Shaping a nanobody against a TetR family regulator

The starting design is a nanobody of 125 residues that sits with all three of its CDR loops against a largely helical surface of a TetR family transcriptional regulator from Celeribacter.

The target sequence is: MTKAKSRRVGRPEGQRNLADLILDRAEILFAEQGYSGTTLRQVADAADVTSAMTAYYFRNKENLFREVFLRRGLDVAQQRMDRLADLGETGGVSIEALVRAFLEPSSKLRKSAQGRAFLRLHARLHMEPEPLSYALRREVYDLSTRAYVEAISALLPDQPERRIYQKMSLMVGAYLYAFSDTNRLKELAMAEDATDDLLETTVAFGVGGFLA

The starting nanobody is: QVQLQESGGGLVQAGGSLRLSCTTSGFIFSIYRMSWFRQAPGEEREFVGEISPRGGITRYADSVKGRFTISRDNAKNTFYLQMNSLKTEDTAVYYCARGQLGSGRSYSAGDYDPWGQGTQVTVSS

Computed backbone of the complex, before any changes:
Amino acid sequence: MTKAKSRRVGRPEGQRNLADLILDRAEILFAEQGYSGTTLRQVADAADVTSAMTAYYFRNKENLFREVFLRRGLDVAQQRMDRLADLGETGGVSIEALVRAFLEPSSKLRKSAQGRAFLRLHARLHMEPEPLSYALRREVYDLSTRAYVEAISALLPDQPERRIYQKMSLMVGAYLYAFSDTNRLKELAMAEDATDDLLETTVAFGVGGFLA
Amino acid sequence: QVQLQESGGGLVQAGGSLRLSCTTSGFIFSIYRMSWFRQAPGEEREFVGEISPRGGITRYADSVKGRFTISRDNAKNTFYLQMNSLKTEDTAVYYCARGQLGSGRSYSAGDYDPWGQGTQVTVSS
């Protein structure tokens, strides 16, 4: 058996597959260098595989970027849906509970370098060419965003639904900036603890925005 | 368009069983508590039972406790009422209803929107 055969489909339990390794390396490079600044060859080199292997799994850079975003984005969206259902189970549906349930899955990504890379990718997506950005956001986030807007609108019947969508857009912008911050807040506050309780501050900001 | 559609009603003899279904569309079913109500001729709508979004919590009116069971299948956007040991006083139009988010658990009609069209259950002696 050659080393090439040991890389084939069907990995043992507890080992990551080659596609996941390529995605991990791509996620970091896209976060550091952006979409335009990253090549398939750079990703292949970072994953210690051939460019042909990377092209075999992902075809081209656009599809690789799509798969990187889908992998974590769909997980965040699912966690949001699960947390919304949990609130209904316990009867604890309030504006604060909804805002917290929406933000917590993304806030948890701040705990690792890989998760912070994804947060920067998500923030960058708003600045990328429109067709790719809209298609990816629609595929990943539309269901969960509409579910949360539906729930928030039900609690705020005096506000038209279009206003709740606008406020959701503002909250998304605010959290993407805050959670993808690479040191700006610590520099401004001149404090190593400047990001302590950032989730709580962001929740309070979002609640205030919906109630205004 | 949000829709709730009951089915499975009919005529049954006392002591018999019947299973009602409520099929839903147009909303995110898995995040809502869902309830059954019933209305006999000349009476107000009466709460029958409710199931939480994931099915972990059920509650029943005293008059049906032990005889009726609510369940849901979130993959099919459907929930059910299994009615056993039916009595003539169970004769009514049965309605499914979606619990409003953030409402209390008063089990009054005002806590629910929308409602299904209803299905007749008739229990003969």

Numbering runs sequentially along each chain and follows no antibody scheme. Every structure and every effect on binding here is a computer prediction, not a measurement.

In CDR1, I28 rests on target A147, I31 rests on target L84, and Y32 hydrogen-bonds to target E150. CDR2 faces an acidic stretch: S52 hydrogen-bonds to target E89, P53 lies against target G88 and E89, and R54 forms a salt bridge with target D86. In CDR3, R98 pairs with target E150, L101 meets target A151, and R105 hydrogen-bonds to the backbone of target G88. Every edit is to the nanobody, and each candidate is built from and compared with the best design so far, called the baseline.

The first candidate, S30D with Y32R, ranks lower than the start. S30 has no stable partner, but Y32 both leans on and hydrogen-bonds to target E150, and the edited nanobody cannot be placed with confidence. Arginine could in principle pair with glutamate, so the cost may lie in losing the ring or in bringing aspartate toward an acidic surface.

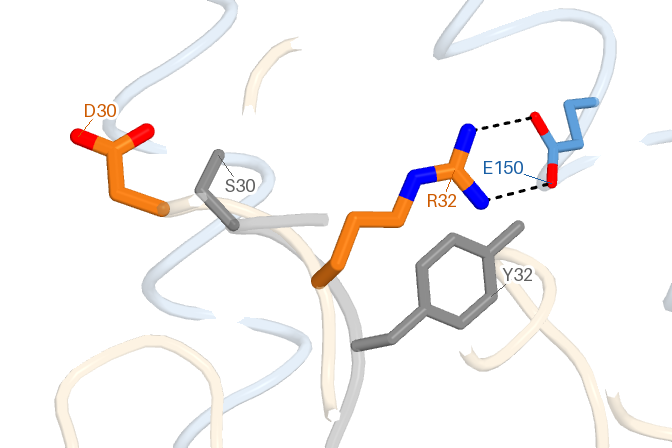
Y32R and S30D near target E150, with old side chains in gray, new ones in orange and target residues in blue. In every panel, a dashed line is a polar contact in that particular model; the description keeps to bonds found in a majority of the models.

S52W with G102R also ranks lower. The small S52 hydrogen-bonds to target E89, while G102 only grazes target V93 and L155. No reliable pose emerges after the edits, perhaps because one or both sites lack room for so large a side chain.

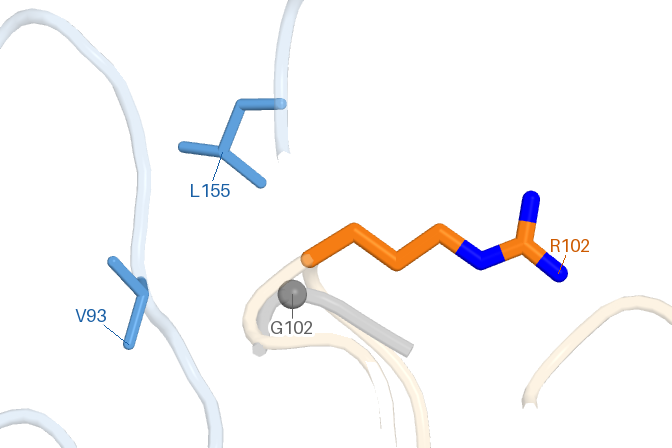
G102R beside target V93 and L155.

L101I with R105G ranks higher. Where leucine meets only target A151, isoleucine reaches target V93, A151, A154 and L155. Glycine at 105 gives up the hydrogen bond to target G88, so that bond is dispensable here. A better fit of the branched isoleucine to this nonpolar patch is a plausible cause, though the edits are not tested apart. Both enter the baseline.

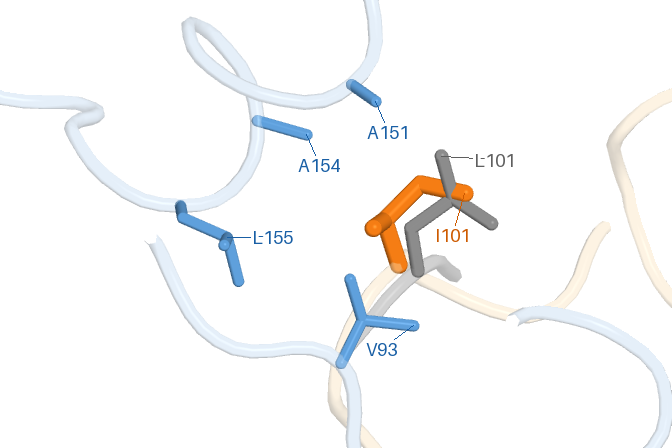
L101I among target V93, A151, A154 and L155.

The candidate with F27N, I57L and G102Y ranks worse than this new baseline. The original residues all lie at the fringe, F27 by target E150, I57 by target E89 and G102 by target V93 and L155. The candidate has no dependable placement, and such faint contacts do not explain why.

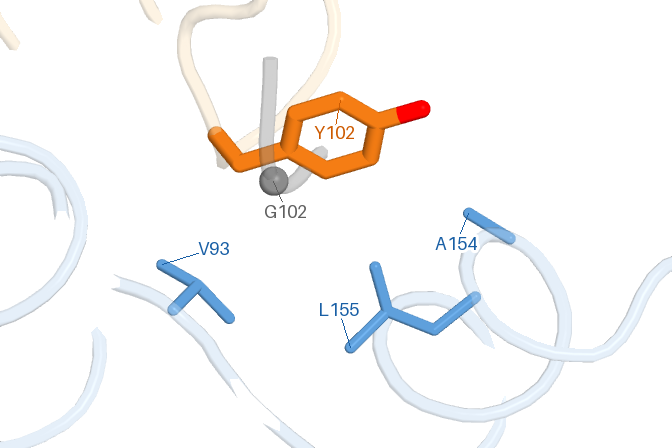
G102Y near target V93, A154 and L155.

Pairing G55R with G102Y gives a far lower rank. G55 only brushes target E89, G102 is similarly peripheral, and without them the pose is uncertain. Glycine permits backbone turns that other residues resist, so these positions may matter for loop shape.

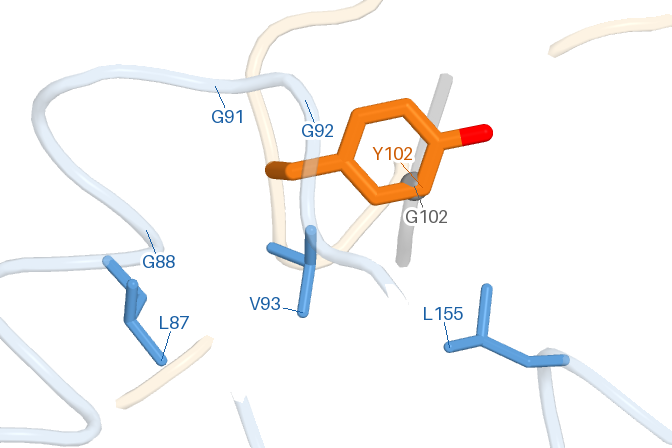
G102Y laid onto the baseline pose, near target L87, G88, V93 and L155.

Y32N, I57Y and G102N together rank far worse. Of the residues replaced, only Y32 makes a substantial contact, with target E150, and no trustworthy pose shows what replaces it. Asparagine may be too short to do the tyrosine's job, although the other edits could share the blame.

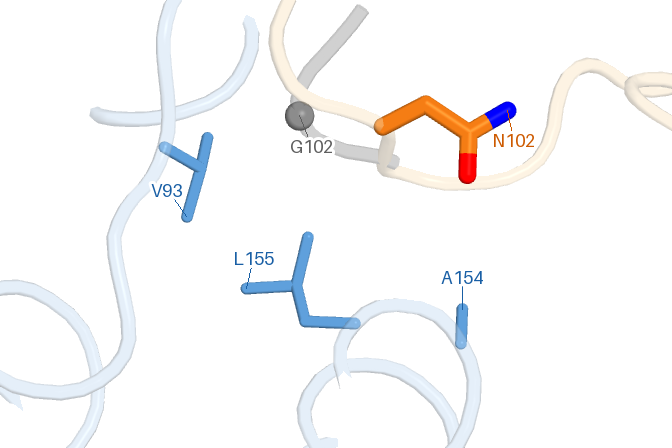
G102N with target V93, A154 and L155.

With S52D and R54K, the design ranks far lower. In the baseline, S52 hydrogen-bonds to target E89, while R54 now forms a salt bridge with target D82 and lies along target A85 and E89. The candidate finds no convincing position. Aspartate probably repels the glutamate, and lysine keeps arginine's charge without its broad hydrogen-bonding group.

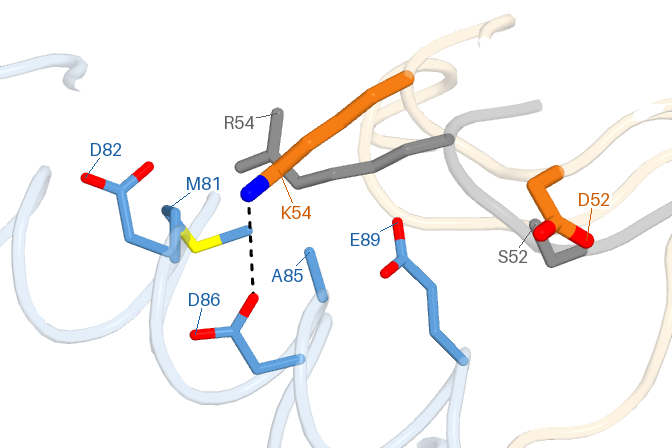
R54K and S52D facing target M81, D82, A85, D86 and E89.

Y32R, P53H and R98H likewise rank far worse. Y32 engages target E150, P53 fits against target G88 and E89, and R98 by now only skims target E150. The new contacts cannot be read reliably, but disturbing the residues at both glutamates at once is a likely cost.

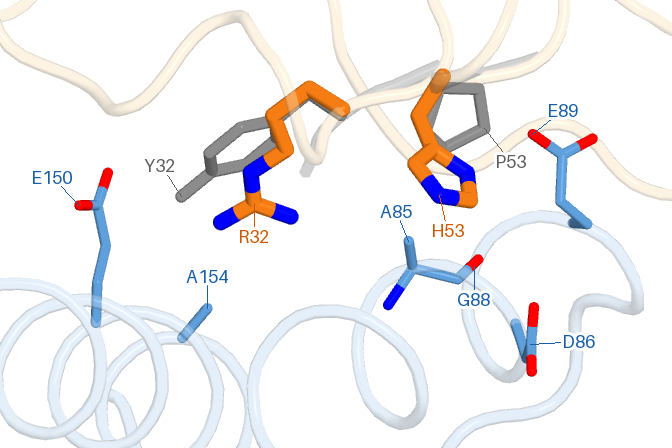
P53H and Y32R laid onto the baseline pose, near target A85, G88, E89 and E150.

The combination of P53L and G102H ranks far below the baseline. It replaces the proline lying on target G88 and E89 and the glycine near target V93, leaving the pose unresolved. Proline may hold CDR2 in a useful shape, but its effect cannot be separated from that of the glycine.

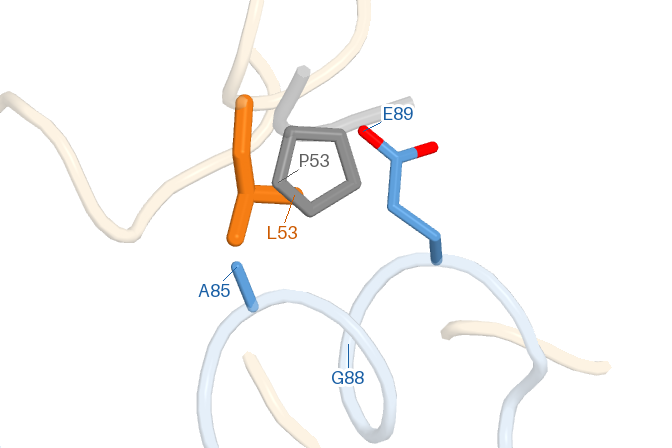
P53L beside target A85, G88 and E89.

I28Y with S52T ranks far higher. Beforehand, I28 lies on target R146, A147 and E150, with a backbone hydrogen bond to the last. The pose now shifts, and Y28 settles on target M81 and L143 and hydrogen-bonds to target Q78. Tyrosine suits such a spot, offering a ring to the nonpolar side chains and a hydroxyl to the amide. T52 keeps serine's contacts with target E89.

In the shift, binder I31 moves from target L84 to M81 and A85, binder P53 trades target E89 for A85, and binder R54 loses its salt bridge to target D82. The visible change centres on position 28, but the gain belongs to the pair, and both edits are carried forward.

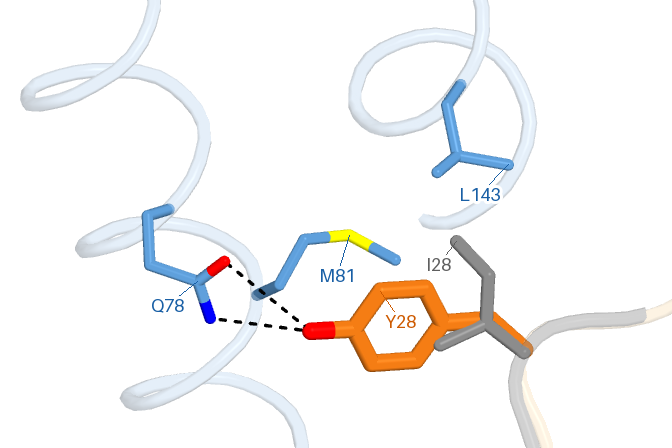
I28Y with target Q78, M81 and L143, the old binder laid onto the new pose.

Y28F, G55R and Q100L rank lower. Lacking the hydroxyl, F28 leaves target Q78 and M81 and lies on target L143, R146 and A147, while binder I31 slips from target M81 back to L84. R55 gains contact with target E89, and L100 with target A154. These additions apparently do not make up for the altered seating of CDR1.

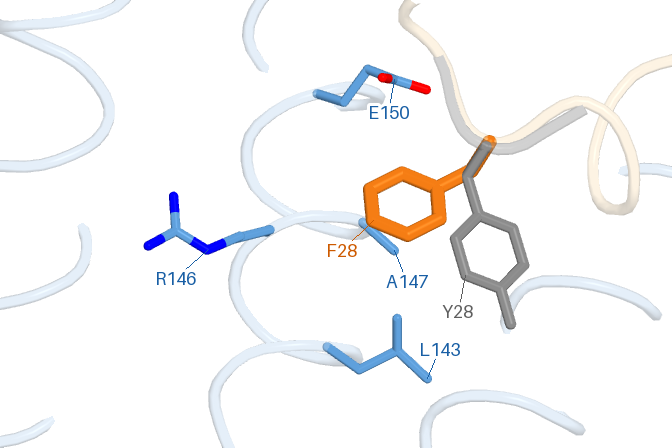
Y28F with target L143, R146, A147 and E150, the old binder laid onto the new pose.

A candidate carrying I31L, Y32R and T52A ranks far worse. Each edit alters a working contact: I31 on target M81 and A85, Y32 on target E150, and T52 on target E89. No credible pose results, possibly because the hydroxyls serving both glutamates are gone.

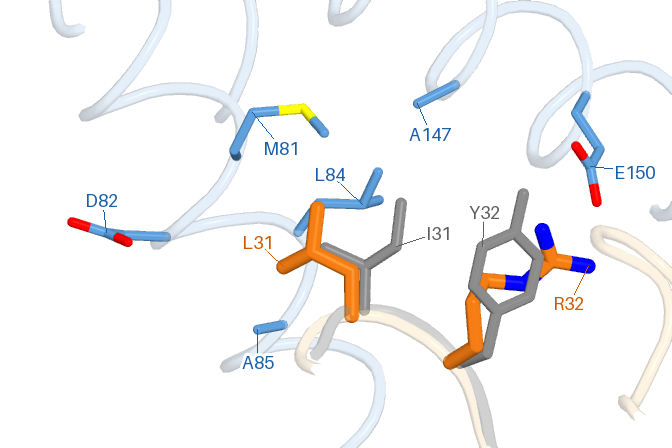
I31L and Y32R laid onto the baseline pose, near target M81, L84, A85 and E150.

T52A with G55A also ranks far lower. Alanine cannot supply threonine's hydrogen bond to target E89, and at 55, which scarcely reaches that glutamate, a methyl group may strain the turn. Either could explain why the nanobody can no longer be placed reliably.

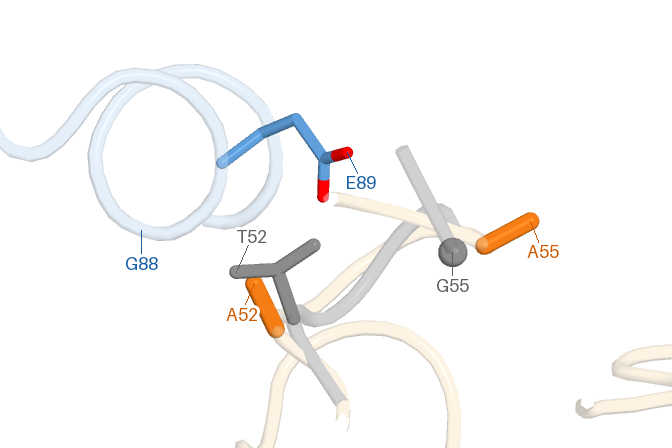
T52A and G55A laid onto the baseline pose, beside target G88 and E89.

G56K, I57H and Q100F rank better. K56 keeps glycine's backbone hydrogen bond to target E89 and now also rests against that residue, and binder R54 gains contact with target A85. H57 and F100, like their predecessors, only graze target E89 and A154 respectively. Positive charge beside an acidic stretch may help, though no edit is isolated. All three join the baseline.

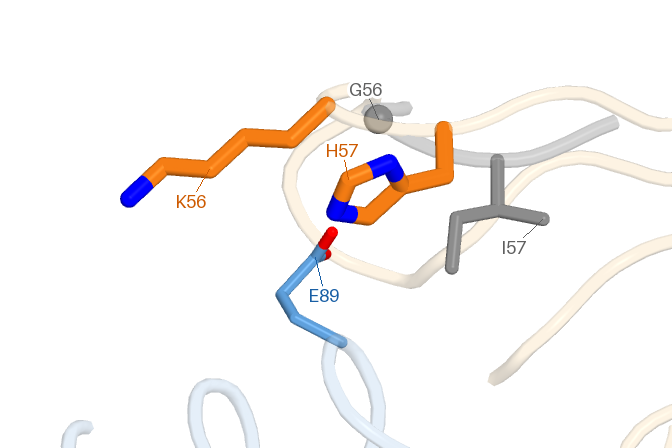
G56K and I57H near target E89.

Restoring three starting residues through Y28I, F100Q and I101L ranks far worse. Position 28 moves from target M81 and L143 to R146 and A147, and binder I31 also loses target M81. I101, which in this baseline spans target L84, A147, E150 and A151, becomes a leucine touching only A151. Position 100 has little contact to lose, so the other two edits seem the likelier causes.

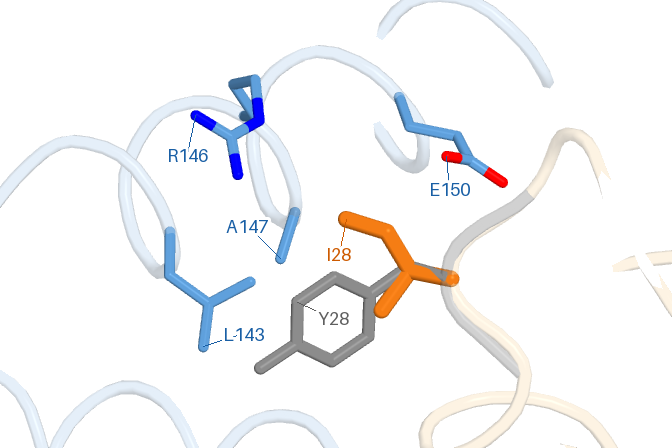
Y28I with target L143, R146, A147 and E150, the old binder laid onto the new pose.

For S30F with I101K, the rank is far lower. F30 reaches target M81, where serine only skims target A85, but binder Y28 and I31 both lose that methionine. K101 leaves the isoleucine's site and meets only target L155. The new ring may displace its neighbours, and a charged side chain probably fits poorly on a largely nonpolar patch.

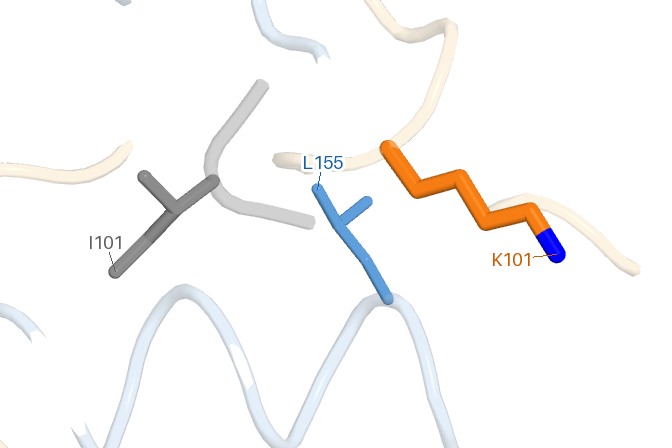
I101K near target L155, the old binder laid onto the new pose.

Y28I with T52R ranks far worse. I28 lies on target A147 instead of M81 and L143, and binder I31 again exchanges target M81 for L84. R52 still touches target E89 but lacks threonine's hydrogen bond, so an opposite charge does not guarantee a salt bridge. New contacts elsewhere, including a salt bridge from binder R98 to target E150, do not rescue the candidate.

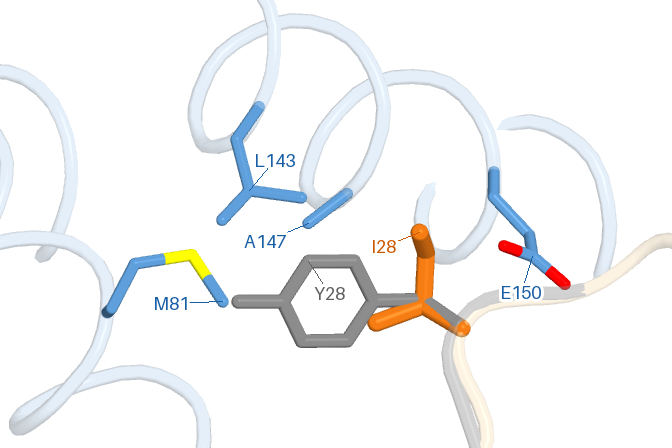
Y28I with target M81, L143, A147 and E150, the old binder laid onto the new pose.

The best design therefore carries I28Y, S52T, G56K, I57H, Q100F, L101I and R105G. It ranks far higher than the start, and its interface is predicted with confidence.

Its sequence is: QVQLQESGGGLVQAGGSLRLSCTTSGFYFSIYRMSWFRQAPGEEREFVGEITPRGKHTRYADSVKGRFTISRDNAKNTFYLQMNSLKTEDTAVYYCARGFIGSGGSYSAGDYDPWGQGTQVTVSS

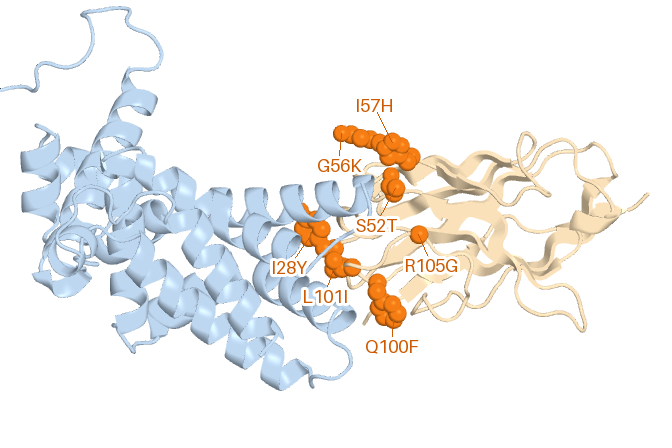
The whole final complex, with the target in pale blue, the binder in pale orange and side chains that differ from the start as orange spheres.

The predictions favor a binder that covers two mostly nonpolar patches. Tyrosine at 28 lies on target M81 and L143, with isoleucine at 31 also on M81, although the tyrosine's hydrogen bond to target Q78 is not a steady feature of the final design. Isoleucine at 101 covers target L84, A147, E150 and A151.

At the acidic residues, the predictions favor well-placed hydrogen-bond donors: tyrosine at 32 for target E150, a small hydroxyl side chain such as threonine at 52 for target E89, and arginine at 54 for target D82 and D86. Binder P53 and K56 close around target E89, and binder R33 hydrogen-bonds to the backbone of target G88.

The changes to avoid, all judged in combination with other edits, are those that pull CDR1 off target M81, remove the hydroxyl at 52, put a charge at 101, or replace binder Y32 or P53. Binder G55 and G102 are also best left alone: they hardly meet the target, yet every candidate that replaces either ranks lower.